Designing a nanobody against nitrogen regulatory protein PII

The target is PII, a small signalling protein that helps regulate nitrogen metabolism. The site is a helical surface where hydrophobic side chains lie among charged ones.

Target sequence: MKKVECILRPGKLEEVKDALSRFGVKGMTVYQVMGCGLQGGRKEVYRGTELTINLLPKIKMEIVVADKDADEIVAIITKTAKTGQIGDGKIFISPVENVVRIRTGESAESAI

Starting nanobody: EVQLVESGGGLVQAGGSLRLSCVASGIELDDDRLAWYRQPPGNERDWVATIIDDDTIEADSVKGRFTVSRDNAKNTLYLQMNSLEPEDTATYYCWDKPPKIWGQGTLVTVSS

In silico complex, binder last:
């Protein structure tokens, strides 16, 4: 199993949510976050020195998928969220040892 | 009874083309995610390409060379493979998310 965590432009949330729902993803968690990348955010001047405002609003979305689905899920998110401009975000992929559904005690892939 | 039957495989020289077909019975292919997978000899199955509605997404290794399409009237999924390379040698399978069934596959052998 893999956890897929993506950082998205706020305006892309609904499109990505819809694409993942059509894939069959039933559970997702969404966070409102602040982030920056290589661009360093906006520029402004403080005491005669140029400063970069480093944090911009972003959406973080987390899902857990079977190993066999991870590459396809990443491709779907990438295609849907891409604008081609700096700040499109990133996708982090990590292994998940186990998942347990709190209501039923189901574990592993039957819990996702 | 649900069945998926792949066909169109064969021996082809590098740079050649093949068109694979997947005919479904007992399920309708037209409303959900449909995908092609391949299993190289002695390796695990790898994702190749996906179609959701009319949108297509391809794995990086086949992007620009393979095209997925469907004909809902014939309940058939297609994979057009161009510019074939020896690394494309595999048994190719079509797949629909539920039920998780696999057909027998169709063997594609690409010789140098």
């Amino acid at each position: 199993m893999k956890k897929v965590e993506c950082i998205l432009r706020p305006g892309k949330l609904e499109e990505v949510k819809d694409a993942l729902s059509r894939f069959g993803v039933k559970g997702m968690t969404v966070y409102q976050v602040m982030g920056c990348g290589l661009q360093g955010g906006r520029k402004e001047v403080y005491r005669g020195t140029e400063l970069t405002i480093n944090l911009l609003p972003k959406i973080k979305m987390e899902i857990v998928v079977a190993d066999k689905d991870a590459d396809e899920i990443v491709a779907i998110i990438t295609k849907t969220a891409k604008t081609g401009q700096i700040g499109d975000g990133k996708i982090f992929i990590s292994p998940v040892e186990n998942v347990v559904r709190i209501r039923t005690g189901e574990s592993a892939e039957s819990a996702i | 009874e649900v069945q998926l039957v792949e066909s169109g495989g064969g021996l082809v020289q590098a740079g050649g083309s093949l068109r694979l077909s997947c005919v479904a019975s007992g399920i309708e292919l037209d409303d959900d995610r449909l995908a092609w997978y391949r299993q190289p000899p002695g390796n695990e199955r790898d994702w190749v390409a996906t179609i959701i509605d009319d949108d297509t997404i391809e794995a990086d290794s086949v992007k620009g060379r393979f095209t997925v399409s469907r004909d809902n009237a014939k309940n058939t999924l297609y994979l057009q493979m161009n510019s074939l390379e020896p690394e494309d040698t595999a048994t190719y399978y079509c797949w629909d998310k539920p039920p998780k069934i696999w057909g027998q596959g169709t063997l594609v052998t690409v010789s140098s």

Numbering runs sequentially along each chain, not by an antibody scheme. Structures and changes in binding all come from computational prediction, with nothing measured at the bench.

In the starting model, the target's E72 forms a salt bridge with the nanobody's R33 and hydrogen bonds with its Y37 and T50. Framework residue W47 rests against the target's D71, E72 and A75, while the CDR2 loop reaches the target's R22, I76 and K79. Each variant mutates the running best nanobody and is compared with it.

1. What do I57F and K97L do, given that I57 in CDR2 touches the target's A75, I76 and K79, and K97 in CDR3 its F23? The variant scores below the starting design. It cannot be placed reliably, so crowding by the larger phenylalanine is only a guess.

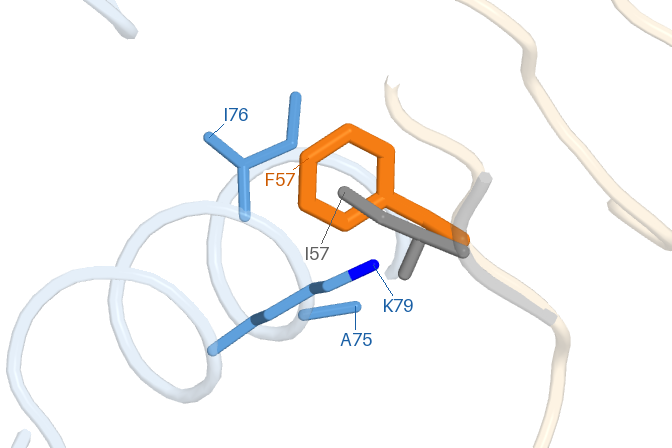
I57F is overlaid on the earlier pose, with the old side chain gray, the new one orange and target residues A75, I76 and K79 blue. Only one of the repeated predictions is pictured each time, with dashes for its possible hydrogen bonds; the discussion ignores those that don't recur across predictions.

2. How about D55E, T56V and I57T, where D55 grazes the target's K79, T56 makes a backbone hydrogen bond to it, and I57 packs alongside? The modelled interface deteriorates, leaving no dependable pose. Threonine may be too polar for the target's A75 and I76.

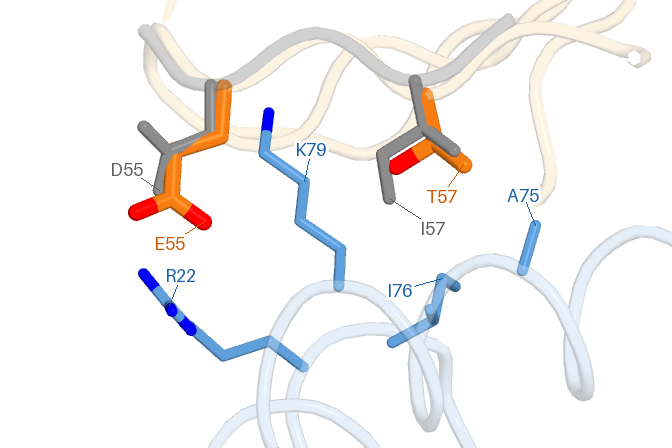
I57T and D55E are overlaid on the earlier pose near target residues R22, A75, I76 and K79.

3. What follows from D53E and D55R, when D53 in CDR2 forms a salt bridge with the target's R22 and D55 lies near its K79? The pair is predicted to destabilize the complex. The new contacts are uncertain, but arginine could repel that lysine.

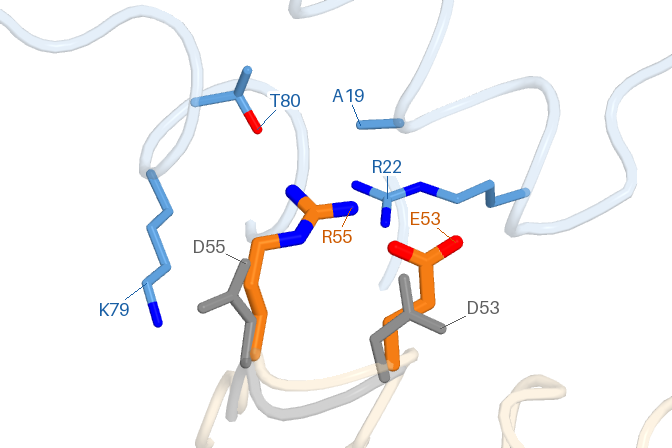
D55R and D53E are overlaid on the earlier pose near target residues R22 and K79.

4. R33 in CDR1 touches the target's F23 as well as its E72, so what does R33F do alongside D53G, I57L and K97R? Affinity is expected to fall, and no clear pose emerges. Removing the salt bridge partners of the target's E72 and R22 is one possible cause.

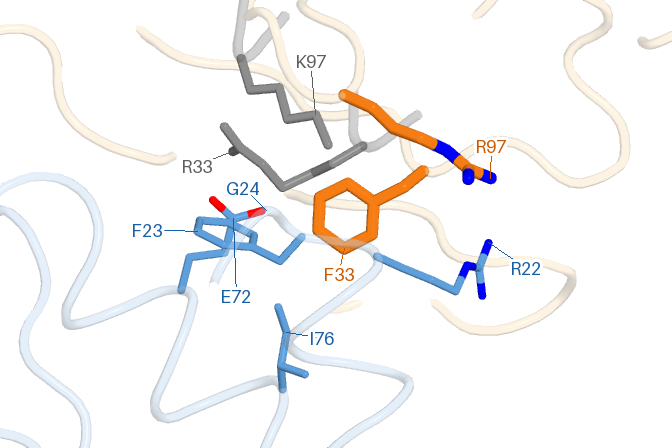
R33F and K97R appear with target residues R22, F23 and E72.

5. What about I52L and I57V, where I52 in CDR2 leans on the target's R22 and I76, and I57 on its A75, I76 and K79? This variant scores above the starting design and becomes the running best. L52 keeps only the I76 contact, and V57 keeps the same partners as isoleucine. Both remain hydrophobic and may fit better, though the contacts do not explain the gain.

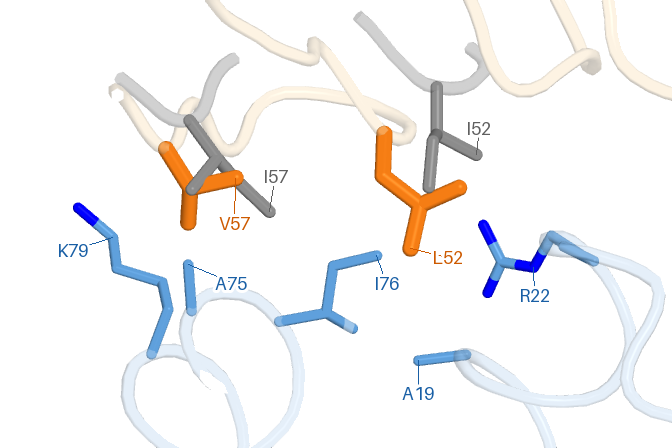
I57V and I52L appear with target residues R22, A75, I76 and K79.

6. With V57 on that patch and K97 now just brushing the target's R22 and F23, how do V57T and K97R fare? They score far below the running best, without a trustworthy pose. As in variant 2, a hydroxyl at position 57 may be costly to bury.

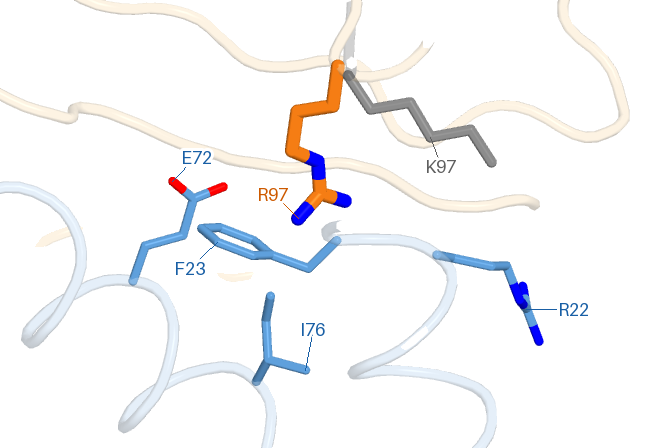
K97R is overlaid on the earlier pose near target residues R22, F23 and E72.

7. What if D53N neutralizes the partner of the target's R22 while K97I replaces the lightly engaged lysine? The modelled interface deteriorates. Placement is uncertain, and losing either charge could be responsible.

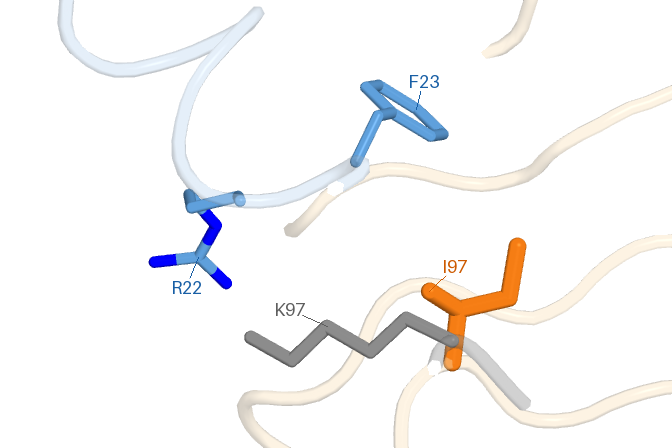
K97I appears with target residues R22 and F23.

8. What comes of R33K, T50D, T56G and K97Y, given that R33 and T50 hold the target's E72, T56 bonds to its K79 and K97 skims its F23? The set is predicted to destabilize the complex severely. No reliable pose shows why, but aspartate at position 50 would plausibly repel E72.

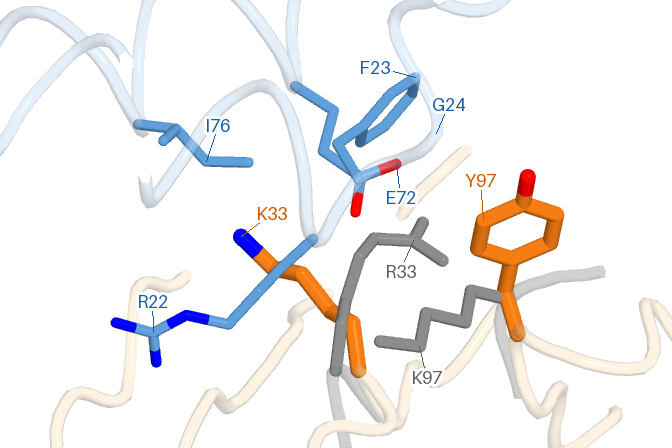
K97Y and R33K are overlaid on the earlier pose near target residues R22, F23 and E72.

9. How do D31K and K97R perform, when D31 in CDR1 has no steady target contact and K97 only glancing ones? The modelled interface improves, and both mutations carry forward. R97 lies against the target's F23 and forms salt bridges with its D69 and E72. The nanobody's R33 gives up F23 and E72 and sits near the target's like-charged R22. Arginine's reach probably helps, but K97R also appeared in losing variants 4 and 6, and K31 may contribute despite lacking a steady contact.

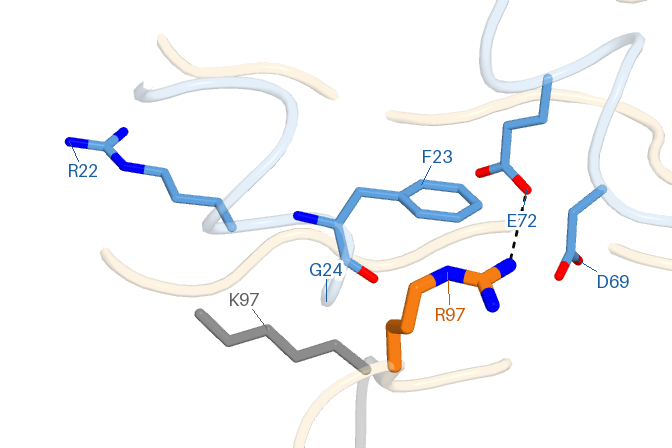
K97R appears with target residues F23, D69 and E72.

10. With R33 pressed against the target's R22 and D53 paired with it, what do R33H and D53G change? The variant scores about level with the running best and is not kept. H33 still touches R22, G53 does not, and the nanobody's D55 loses a salt bridge to the target's K79. Relief from repulsion may offset the lost attractions.

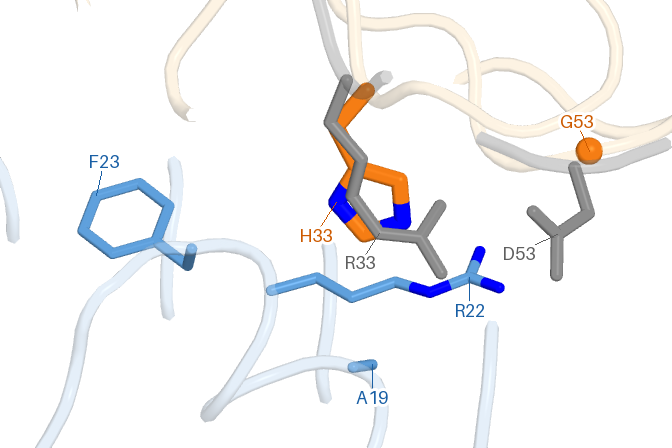
R33H and D53G appear with target residues A19, R22 and F23.

11. What about R33E, D53R, D55S and R97K, which reverse the charges beside the target's R22 and alter the partners of its K79, D69 and E72? A large drop in affinity is expected, and the pose is unresolved. R53 may repel R22, and lysine may not reproduce arginine's bridges.

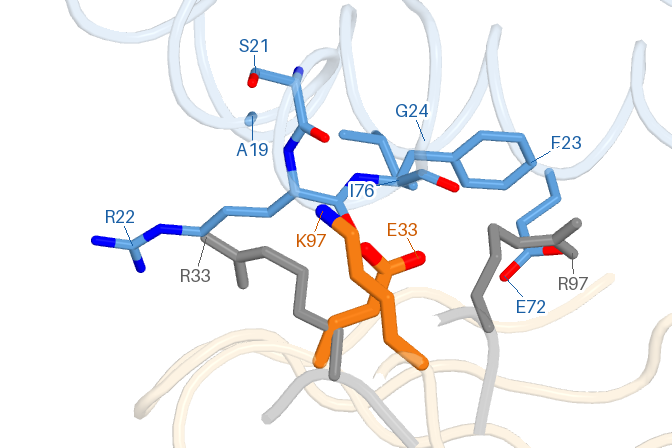
R97K and R33E are overlaid on the earlier pose near target residues R22, F23 and E72.

12. What if R33H and D53G, beside the target's R22, return with D55E and V57I, at positions touching its K79? The combination is predicted to stabilize the complex and becomes the running best. H33 packs against the target's F23 and E72 and hydrogen bonds to E72, which loses its bridge to R97. E55 pairs with the target's K79, and I57 covers its A75 and I76. The nanobody's D32 now bridges to the target's R22, and L52 reaches its A19. Since R33H and D53G were neutral as a pair, the gain probably needs one or both of the added mutations.

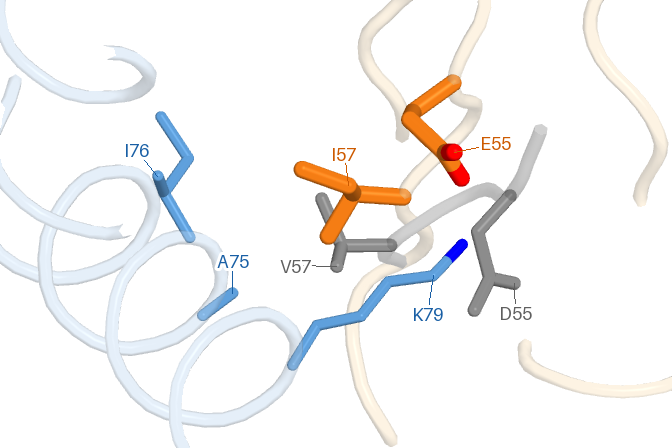
V57I and D55E appear with target residues A75, I76 and K79.

13. Neither E58 in CDR2 nor P99 in CDR3 steadily touches the target, so what do E58Y and P99H do? They score below the running best. The new residues make no lasting contact either, but D32 loses the target's R22 and H33 stops packing against its E72, suggesting an indirect effect on the loops.

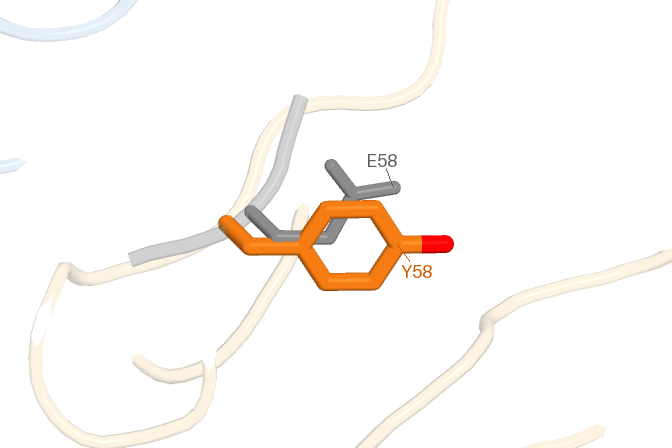
E58Y is shown, with no target residue close enough to draw.

14. And D30S in CDR1 with P98G and P99H in CDR3, also at positions without steady contacts? These are expected to enhance affinity, and all carry forward. The contacts stay the same and offer no explanation, though replacing prolines may let CDR3 settle differently. P99H occurs in both a loss and a gain, so its own effect is unclear.

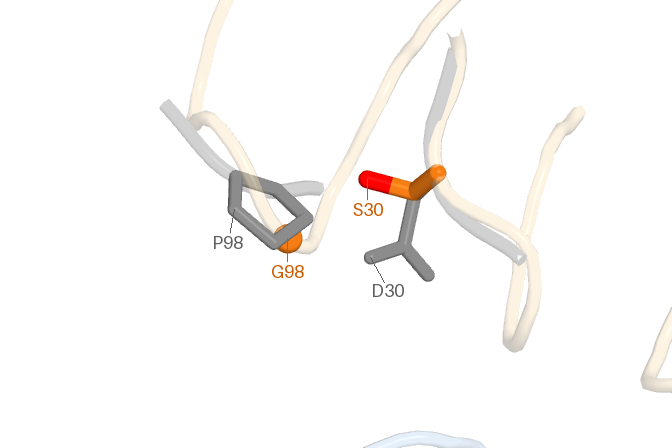
D30S and P98G are shown, with no target residue close enough to draw.

15. What happens with T50R and R97L, when T50 hydrogen bonds to the target's E72 and R97 engages its F23 and D69? The modelled interface deteriorates sharply, with no convincing placement. Arginine may be too bulky at position 50 despite its complementary charge, and leucine cannot form a salt bridge.

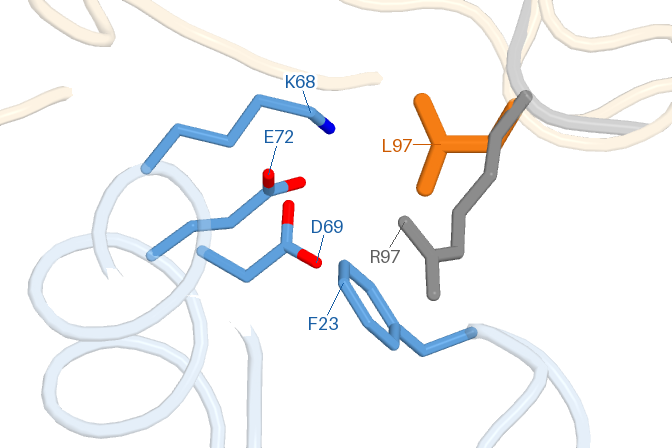
R97L is overlaid on the earlier pose near target residues F23, K68, D69 and E72.

16. How do L52K and T56Y fare, with L52 nestled among the target's A19, R22, F23 and I76, and T56 bonded to its K79? The variant scores far below the running best. Y56 preserves the backbone bond, but K52 trades its packing for a hydrogen bond to the backbone of R22, and the nanobody's D32 loses its salt bridge. Putting a charge in a hydrophobic spot is the likelier cause.

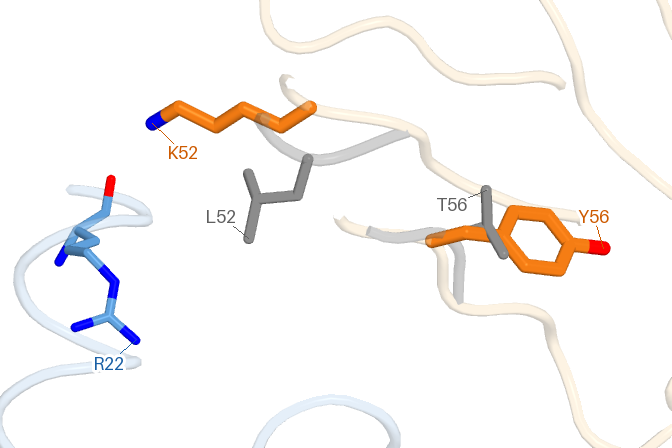
L52K and T56Y appear near target residue R22, with the old binder overlaid on the new pose.

17. What of T50I, L52F, W95Y and R97H, which change partners of the target's E72, I76 and D69, plus W95 in CDR3, which grazes its K68? They are expected to reduce affinity greatly. In a shifted pose, I50 touches the target's F23 and E72 without a hydrogen bond, F52 lies on its I76 and K79, and Y95 has no steady partner. H97 bonds to E72 but lacks the D69 bridge. The bulkier residues at 50 and 52 may push the nanobody out of position.

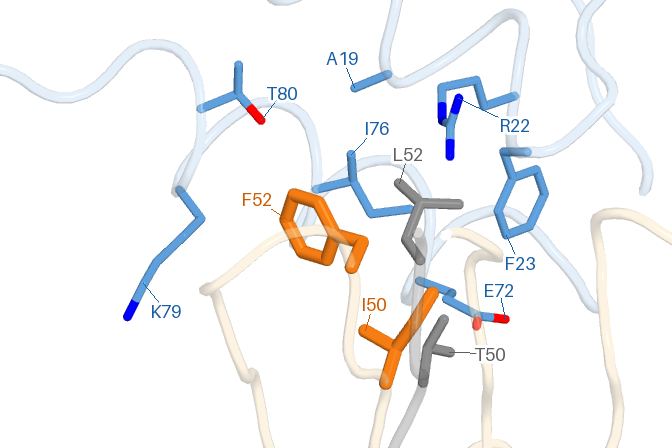
L52F and T50I appear with target residues F23, E72, I76 and K79.

18. What do H33N, L52E and G53D do, where H33 holds the target's F23 and E72, L52 fills the hydrophobic patch and G53 skims its R22? Strong destabilization is predicted. The pose is uncertain, but burying a charge at position 52 may again be costly.

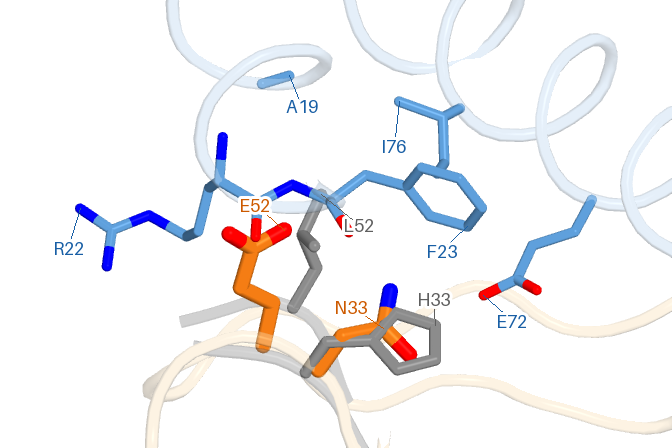
L52E and H33N are overlaid on the earlier pose near target residues A19, R22, F23, E72 and I76.

The best design overall is variant 14, which scores far above the start and has a confidently predicted interface. It carries D30S, D31K, R33H, I52L, D53G, D55E, K97R, P98G and P99H, with position 57 back at isoleucine.

Final sequence: EVQLVESGGGLVQAGGSLRLSCVASGIELSKDHLAWYRQPPGNERDWVATILGDETIEADSVKGRFTVSRDNAKNTLYLQMNSLEPEDTATYYCWDRGHKIWGQGTLVTVSS

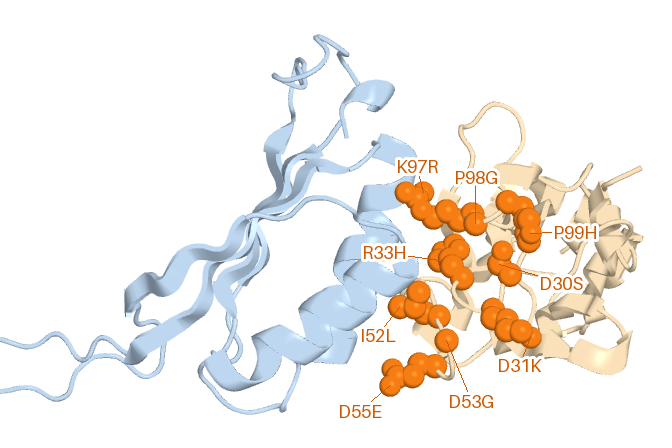
The final complex shows the target in pale blue, the binder in pale orange and side chains that differ from the start as orange spheres.

For this target, the predictions favor medium-sized aliphatic side chains on the hydrophobic patch: leucine at binder position 52 against the target's A19, R22, F23 and I76, and isoleucine or valine at 57 over its A75 and I76, with the binder's W47 nearby. They favor hydrogen bond donors around the target's E72, supplied by H33, Y37 and T50. At the rim, the binder's D32 pairs with the target's R22, R97 spans its F23 and D69, and T56 makes a backbone bond to its K79.

The mutations came in groups, so individual blame is tentative. Still, the predictions argue against charged or aromatic residues at 52, threonine or phenylalanine at 57, replacing T50 with something charged or bulky, and giving up arginine at 97 once it is engaged.